# Side-chain replacements in a minibinder against bacterial thiol peroxidase

The target was a bacterial thiol peroxidase.

Target sequence: MERKVTLFGNPFHLEGKEVKVGDRAPDFVVIDKELKETSLSDFRGKIKLISCTPSLDTPVCDLQARTFNQRASELPEDVVILNISMDLPFAIARFCASAGIDRVKVLSDHREASFGLNYGILIKELRLLARSIFVIDKNDIIRYIEIVPEITNHPDYERALQAVKELL

Starting binder sequence: HLTPGERARRAARQDREIRRLAEEKLREARERGDEKSIENILFGRFVGLRLVREGQPRAAEPIIAFIRSQ

The predicted pose of the binder on its target:
């Protein structure tokens, strides 16, 4: 049976390889706002809190990024917070400047959809990422996954932060 | 089966319809102070226009209906 999420109750299909808690985190190549490639190995030894959004141009996605940026002060230096979407790097740069985002690394999967495909959250019809959260420990093992079933809903911010804190 | 020209015209009609409908519905939702409808219409407009751009006109139709229901 194909994996799905809904958007306003309408079903959309997830593409890529499903991951599970306990799996070794797949690699990825995403692009930062300065067009520099970023991969999983750039965060070796860190706990990775990865927040995925369909697009920063929508209110729920905007608030998701701002929420983690604000809550980053609750977390120690060995936690990195990533926001990954299919937005172009130029749109990301404008968002970060206007929203004052400085604690969250905002990254683009637009070129190859490498994160979306390797983590199984690419929405086939939209070529956007499903709203989701992944927590990856210092040994690159996935410790927490939330894929939000109805994409217009917020993720569980407190569960995600608790999952990170349990790894400290 | 639509020709490339016919597909382009359909996409243009859907694009215009989504933009017109979202503008109308946003005005109405703002006048009544309905914050949830405002969010739904904005997200619906974004998704609908994306589906048109990605060549998914059938998937765009329920999104148009959703915006209209707001």
């Amino acid at each position: 049976m194909e994996r799905k999420v809904t958007l306003f109750g309408n079903p959309f299909h997830l593409e890529g390889k499903e991951v599970k808690v306990g799996d070794r985190a797949p690699d990825f190549v995403v692009i930062d706002k300065e067009l520099k490639e970023t991969s999983l190995s750039d965060f070796r030894g860190k706990i990775k809190l990865i927040s995925c959004t369909p697009s920063l141009d929508t209110p729920v996605c905007d608030l998701q990024a701002r929420t983690f940026n604000q809550r980053a002060s609750e977390l120690p230096e060995d936690v990195v917070i990533l926001n990954i979407s299919m937005d172009l790097p130029f749109a990301i740069a404008r968002f970060c400047a206007s929203a004052g985002i400085d604690r969250v690394k905002v990254l683009s999967d637009h070129r190859e959809a490498s994160f979306g495909l390797n983590y199984g959250i690419l929405i086939k019809e939209l070529r956007l990422l499903a709203r989701s959260i992944f927590v990856i420990d210092k040994n690159d093992i996935i410790r927490y996954i939330e894929i939000v079933p109805e994409i217009t809903n917020h993720p569980d911010y407190e569960r995600a932060l608790q999952a990170v804190k349990e790894l400290l | 089966h639509l020709t490339p020209g016919e597909r382009a015209r359909r996409a243009a009609r859907q694009d215009r319809e989504i933009r017109r409908l979202a503008e109308e519905k946003l005005r109405e939702a703002r006048e009544r102070g309905d914050e949830k409808s405002i969010e739904n219409i904005l997200f619906g407009r974004f998704v609908g226009l994306r589906l048109v751009r990605e060549g998914q006109p059938r998937a765009a139709e329920p999104i148009i209906a959703f915006i209209r229901s707001q």

However plausible, the structures and binding effects described here were computed rather than measured.

## Arg50Tyr + Leu51Tyr

For this binder, Arg50Tyr + Leu51Tyr was predicted to hinder binding severely. In helix 2 of the starting design, Arg50 hydrogen-bonded to the backbone of target Leu126 and Arg127, while Leu51 lay against target Phe12, Glu125 and Leu126. The variant could not be placed reliably, perhaps because rigid rings could not reproduce these interactions.

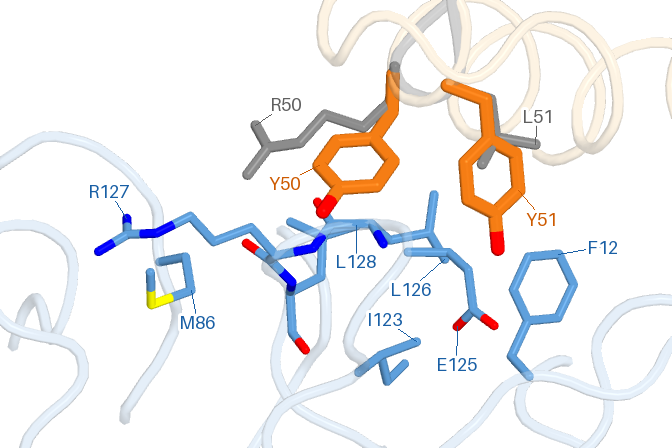
Arg50Tyr + Leu51Tyr overlaid on the earlier pose near target Phe12 and Glu125 to Leu128, with old side chains gray, new ones orange and target residues blue. These views use one predicted model apiece and draw its polar contacts as dashes; a bond that most other predictions lack is treated as absent in the text.

## Gly44Ala

Gly44Ala held the advantage over the starting design in predicted binding. Gly44, in helix 2, had only grazed target Phe8. The new methyl group rested on that ring, and binder Asn40 and Ile63 gained contacts with target Phe8 and Leu7, respectively. Alanine probably filled a small gap and may also have steadied the helix. It was carried forward.

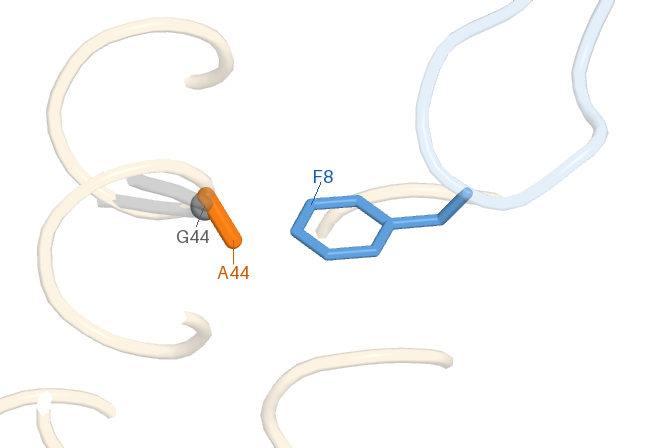
Gly44Ala beside target Phe8.

## Ile63Met + Phe66Pro

Carrying Ile63Met + Phe66Pro, the binder was expected to be much weaker than the best design so far. In helix 3, Ile63 had touched target Leu7 and Phe66 target Phe8, but the variant had no dependable binding mode. Proline disrupts helical hydrogen bonding and was the likelier cause, although it was not tested alone.

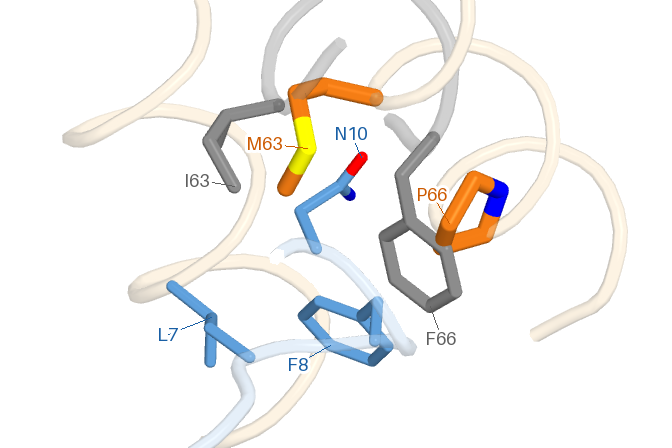
Ile63Met + Phe66Pro with target Leu7, Phe8 and Asn10.

## Gln56Tyr

The replacement Gln56Tyr led to a decline in predicted binding. Either side chain at this binder loop position lay against target Glu125. Elsewhere, binder Leu42 left target Pro59, and Arg50 lost its hydrogen bond to target Arg127, suggesting that the bulkier ring shifted the binder.

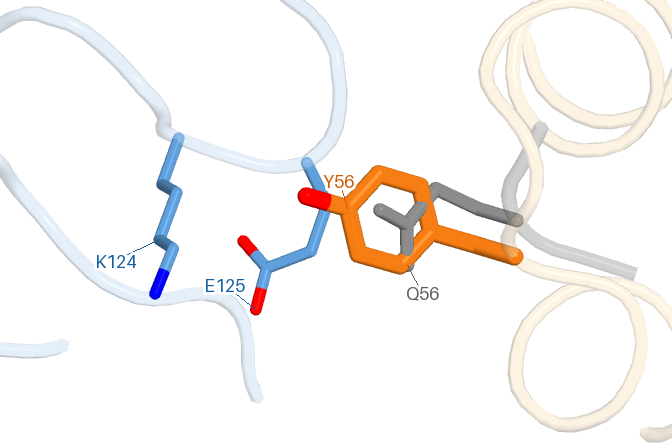
Gln56Tyr near target Lys124 and Glu125.

## Arg50Lys

Arg50Lys hindered modelled binding. Lysine kept the charge, the packing against target Leu126 and Leu128, and the hydrogen bond to the Leu126 backbone, but not the bond to Arg127. Binder Leu42 also lost contact with target Pro59. Arginine's broad guanidinium group probably bridged neighboring backbone carbonyls better than an amine could.

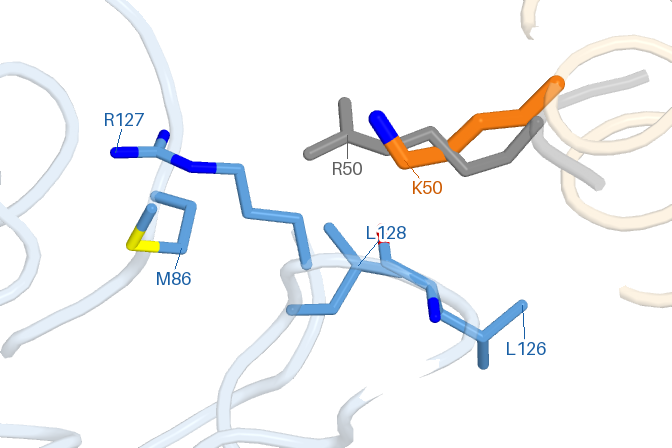
Arg50Lys with target Met86, Leu126, Arg127 and Leu128.

## Phe43Trp

Against Phe43Trp, the best design so far had a large advantage in predicted binding. Phe43, in helix 2, had nestled among target Leu7, Pro54, Ile151 and Thr152. No convincing placement emerged for the variant, possibly because the larger indole was harder to seat there.

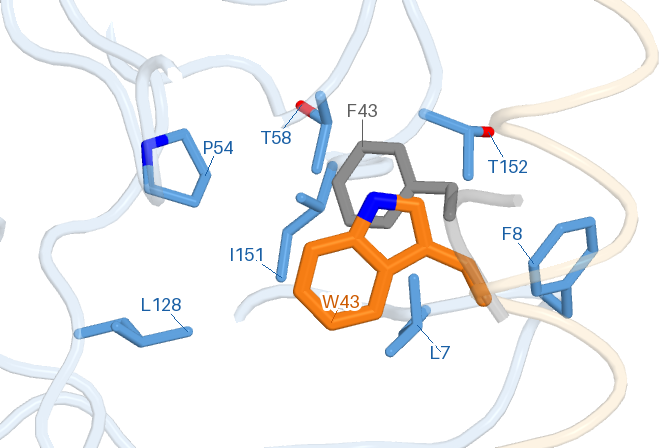
Phe43Trp among target Leu7, Phe8, Pro54, Thr58, Ile151 and Thr152.

## Phe46Leu

With Phe46Leu, the binder was predicted to be far weaker than the best design so far. The helix 2 ring had covered target Ser55 and Thr58, whereas leucine hardly reached them. Hydrophobicity alone seemed insufficient, and this target loop probably favored the reach and flat face of a ring.

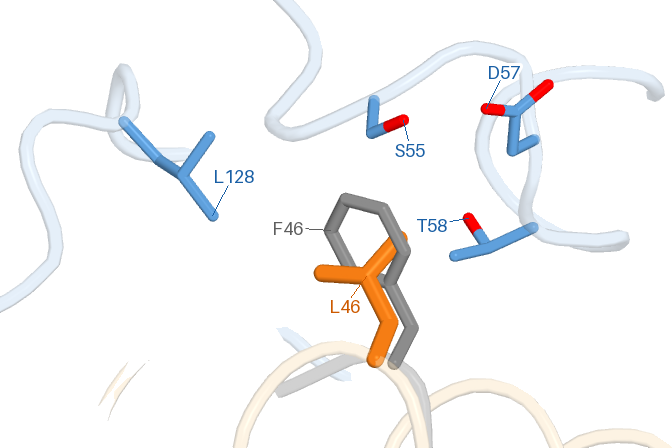
Phe46Leu facing target Ser55, Asp57, Thr58 and Leu128.

## Phe46Asn + Phe66Tyr

Phe46Asn + Phe66Tyr was introduced, and computed binding fell steeply. Asn46 exchanged packing on target Ser55 and Thr58 for a hydrogen bond to the target Asp57 backbone, while Tyr66 stayed on target Phe8. Binder Arg50 lost its bond to target Arg127, and Leu51 withdrew from target Phe12 and Glu125. Given the Phe46Leu result, the missing ring was the likelier cause.

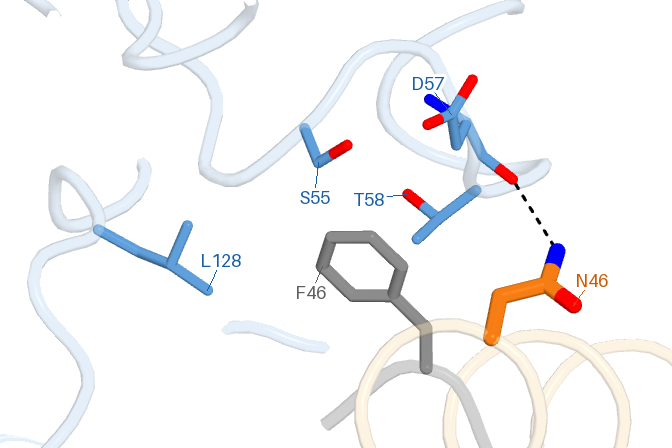
Phe46Asn with target Ser55, Asp57, Thr58 and Leu128.

## Val47Ser + Leu51Tyr

Val47Ser + Leu51Tyr was predicted to impair binding greatly. In helix 2, Val47 had contacted target Leu7 and Leu126, and Leu51 target Phe12, Glu125 and Leu126. The variant's position on the target was uncertain. A hydroxyl between leucines, crowding by tyrosine, or both could have been responsible.

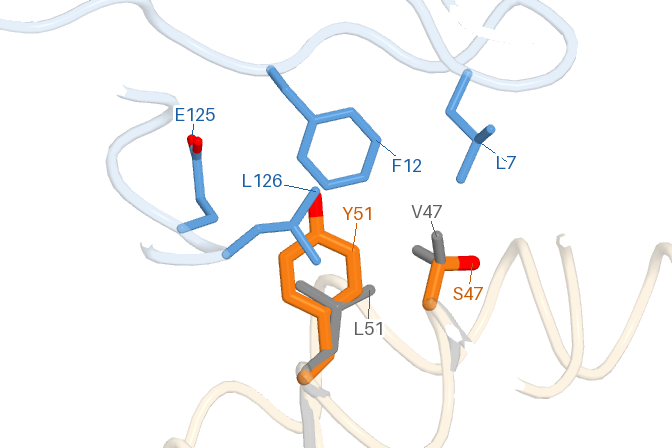
Val47Ser + Leu51Tyr overlaid on the earlier pose, with target Leu7, Phe12, Glu125 and Leu126.

## Glu54Leu + Phe66Glu

Compared with the best design so far, Glu54Leu + Phe66Glu came out ahead in predicted binding. Glu54, in helix 2, had only brushed target Glu125, Leu126 and Arg127, whereas leucine settled against Leu126. Glu66 maintained contact with target Phe8, although binder Ile63 lost its packing on target Leu7. Replacing an acid near target Glu125 with a hydrophobic group plausibly helped, but neither replacement was isolated. Both were carried forward with Ala44.

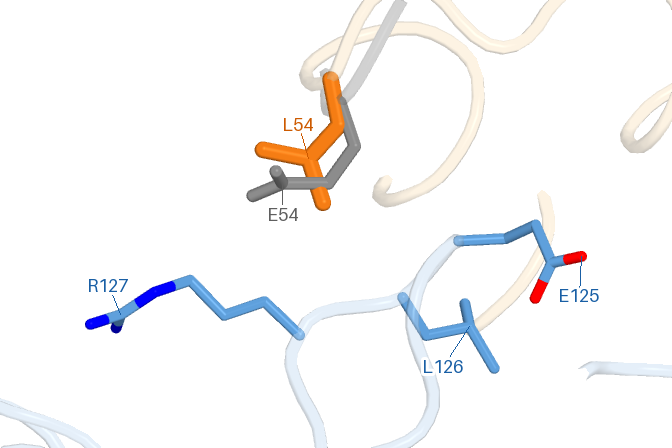
Glu54Leu beside target Glu125, Leu126 and Arg127.

## Phe43Met + Ile63Met

Carrying Phe43Met + Ile63Met, the variant was expected to bind about as well as the best design so far. Met43 retained target Leu7 and Thr58 and added Phe8, but gave up Ile151 and Thr152. Met63 reached target Leu7 and Phe8, which isoleucine had only skimmed. Binder Phe46 gained target Asp57, while Leu51 and Gln56 stopped packing on target Glu125, with Gln56 bonding to its backbone instead. Gains and losses may have cancelled, and the pair was not kept.

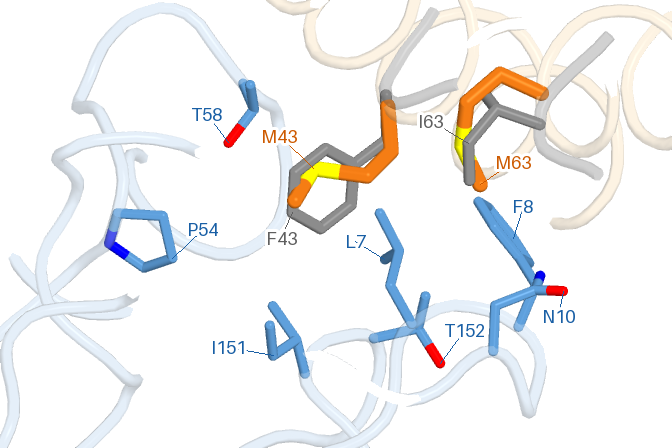
Phe43Met + Ile63Met with target Leu7, Phe8, Thr58, Ile151 and Thr152.

## Leu51Phe + Gln56Glu

The outcome of Leu51Phe + Gln56Glu was a large decline in modelled binding. Phe51 touched the same target residues as leucine, but Glu56 made no lasting contact, and binder Pro62 left target Asn10. Repulsion between Glu56 and target Glu125 was a plausible cause, as was extra bulk at binder position 51.

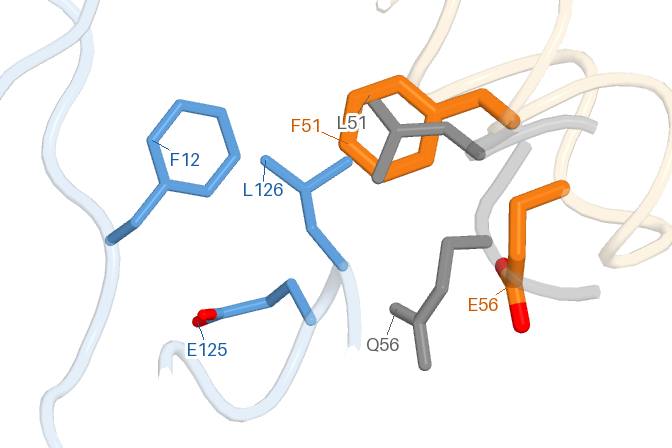
Leu51Phe + Gln56Glu near target Phe12, Glu125 and Leu126.

## Arg50Asn + Leu51Ile

For this binder, Arg50Asn + Leu51Ile strongly hindered predicted binding. Asn50 lost the backbone hydrogen bonds and packing made by arginine, presumably because it was too short. Ile51 kept target Leu126 but not Phe12 or Glu125. Renewed contact between binder Ile63 and target Leu7 evidently did not compensate.

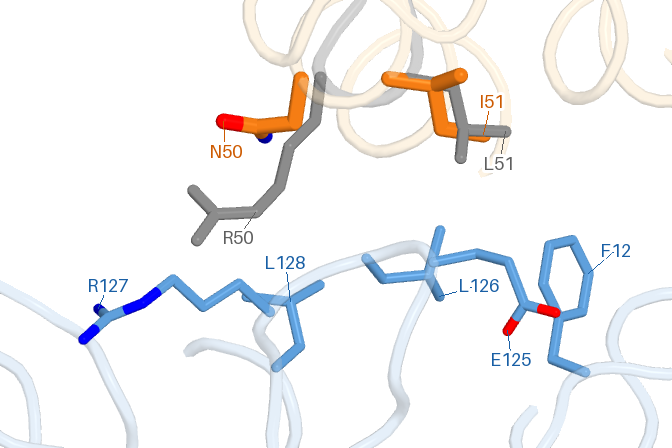
Arg50Asn + Leu51Ile with target Phe12 and Glu125 to Leu128.

## Leu51Ala + Ile63Met

Between Leu51Ala + Ile63Met and the best design so far, the predicted advantage went to the variant. Ala51 surrendered leucine's packing and scarcely met target Leu126, while Met63 engaged target Phe8 and Phe12. Binder Ala59 also reached target Phe12 and Phe46 gained target Leu128, although Arg50 no longer packed against target Leu126. The smaller residue may have let helix 3 approach target Phe12, but its contribution could not be separated from methionine's. Both were carried forward.

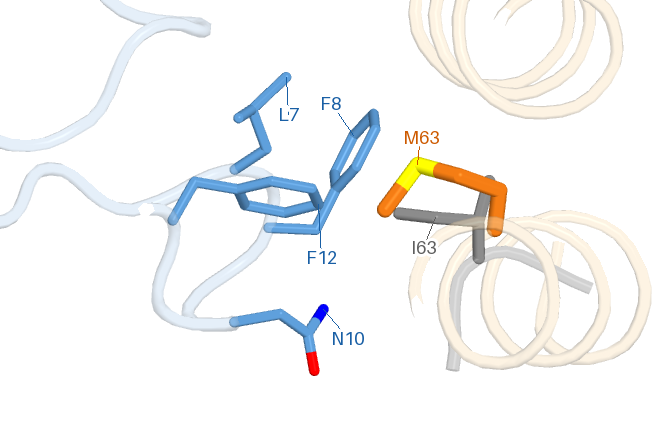
Ile63Met with target Leu7, Phe8, Asn10 and Phe12.

## Phe46Asn + Val47Glu

With Phe46Asn + Val47Glu, the binder was computed to be much weaker than the best design so far. Phe46 had spanned target Ser55, Asp57, Thr58 and Leu128, and Val47 had contacted target Leu7 and Leu126. The variant found no reliable orientation, probably because polar groups suited the hydrophobic center of the interface poorly.

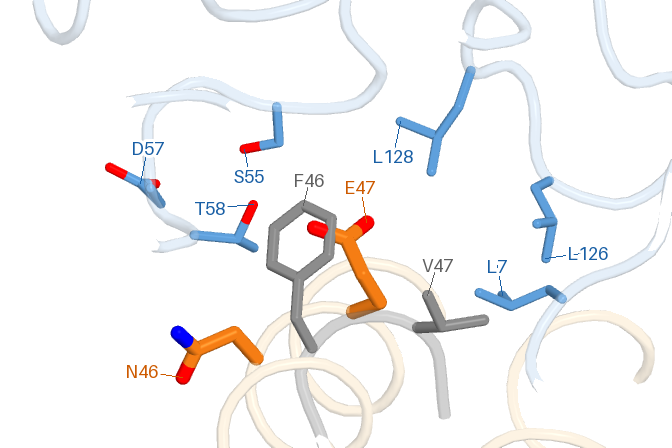
Phe46Asn + Val47Glu with target Leu7, Ser55, Asp57, Thr58, Leu126 and Leu128.

## Leu42Ala + Met63Glu

Introducing Leu42Ala + Met63Glu lowered predicted binding. In helix 2, Ala42 no longer reached target Pro59. Glu63 touched target Leu7 instead of Phe8 and Phe12, and binder Ala59 also lost target Phe12. Each replacement removed hydrophobic packing, so either could have contributed.

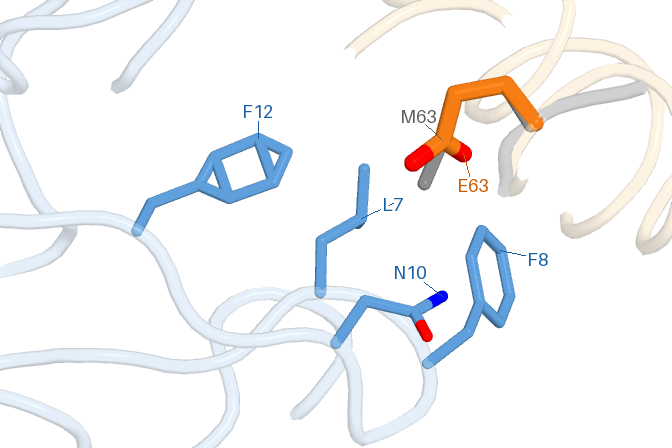
Met63Glu near target Leu7, Phe8, Asn10 and Phe12.

## Phe43Trp + Ala59Gln

Phe43Trp + Ala59Gln was predicted to hinder binding. In this background, Trp43 kept all of phenylalanine's partners, and Gln59, in helix 3, touched target Glu125 as well as Phe12. Binder Val47 gained target Phe12, while Met63 traded it for target Asn10. Binder Leu42 and Ala44 lost target Pro59 and Phe8, respectively. The larger side chains may have fitted at the expense of their neighbors.

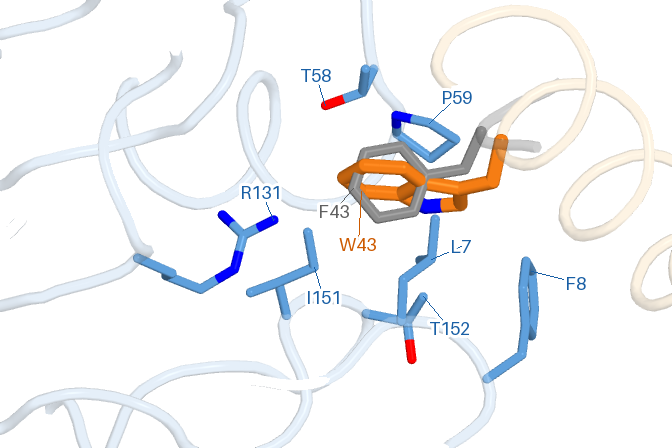
Phe43Trp with target Leu7, Phe8, Thr58, Pro59, Arg131, Ile151 and Thr152.

## Gly44Ala + Leu51Ala + Glu54Leu + Ile63Met + Phe66Glu

The best design overall combined these replacements. Its interface was modelled with confidence, and its predicted binding ranked far above that of the starting design.

Final binder sequence: HLTPGERARRAARQDREIRRLAEEKLREARERGDEKSIENILFARFVGLRAVRLGQPRAAEPMIAEIRSQ

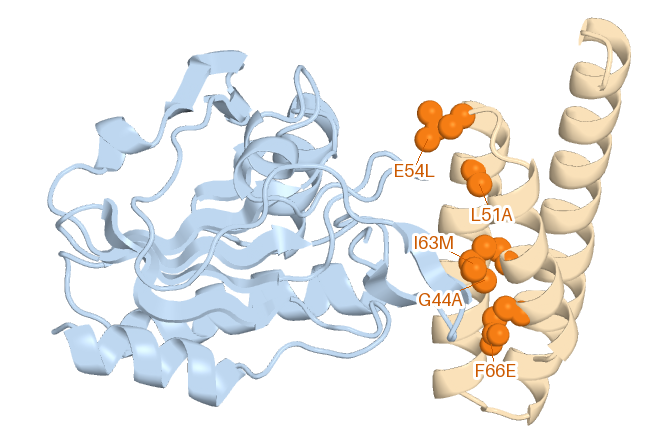
The final complex, with the target pale blue, the binder pale orange and side chains that differ from the start as orange spheres.

The predictions favored a hydrophobic face on binder helix 2, with Phe43 among target Leu7, Phe8, Pro54 and Ile151, Phe46 over target Ser55 and Thr58, and Val47 between target Leu7 and Leu126. Binder Ala44 and Leu42 extended this face to target Phe8 and Pro59, and Arg50 anchored it to the backbone of target Leu126 and Arg127. Paired replacements supported a small residue at binder position 51, leucine at 54 and methionine at 63, whereas position 66 did not need a ring.

The predictions disfavored leucine at binder position 46, lysine at 50, tryptophan at 43 and tyrosine at 56. Less directly, paired replacements argued against polar residues at 46 and 47, rings at 51, acids at 56 and 63, and proline within helix 3.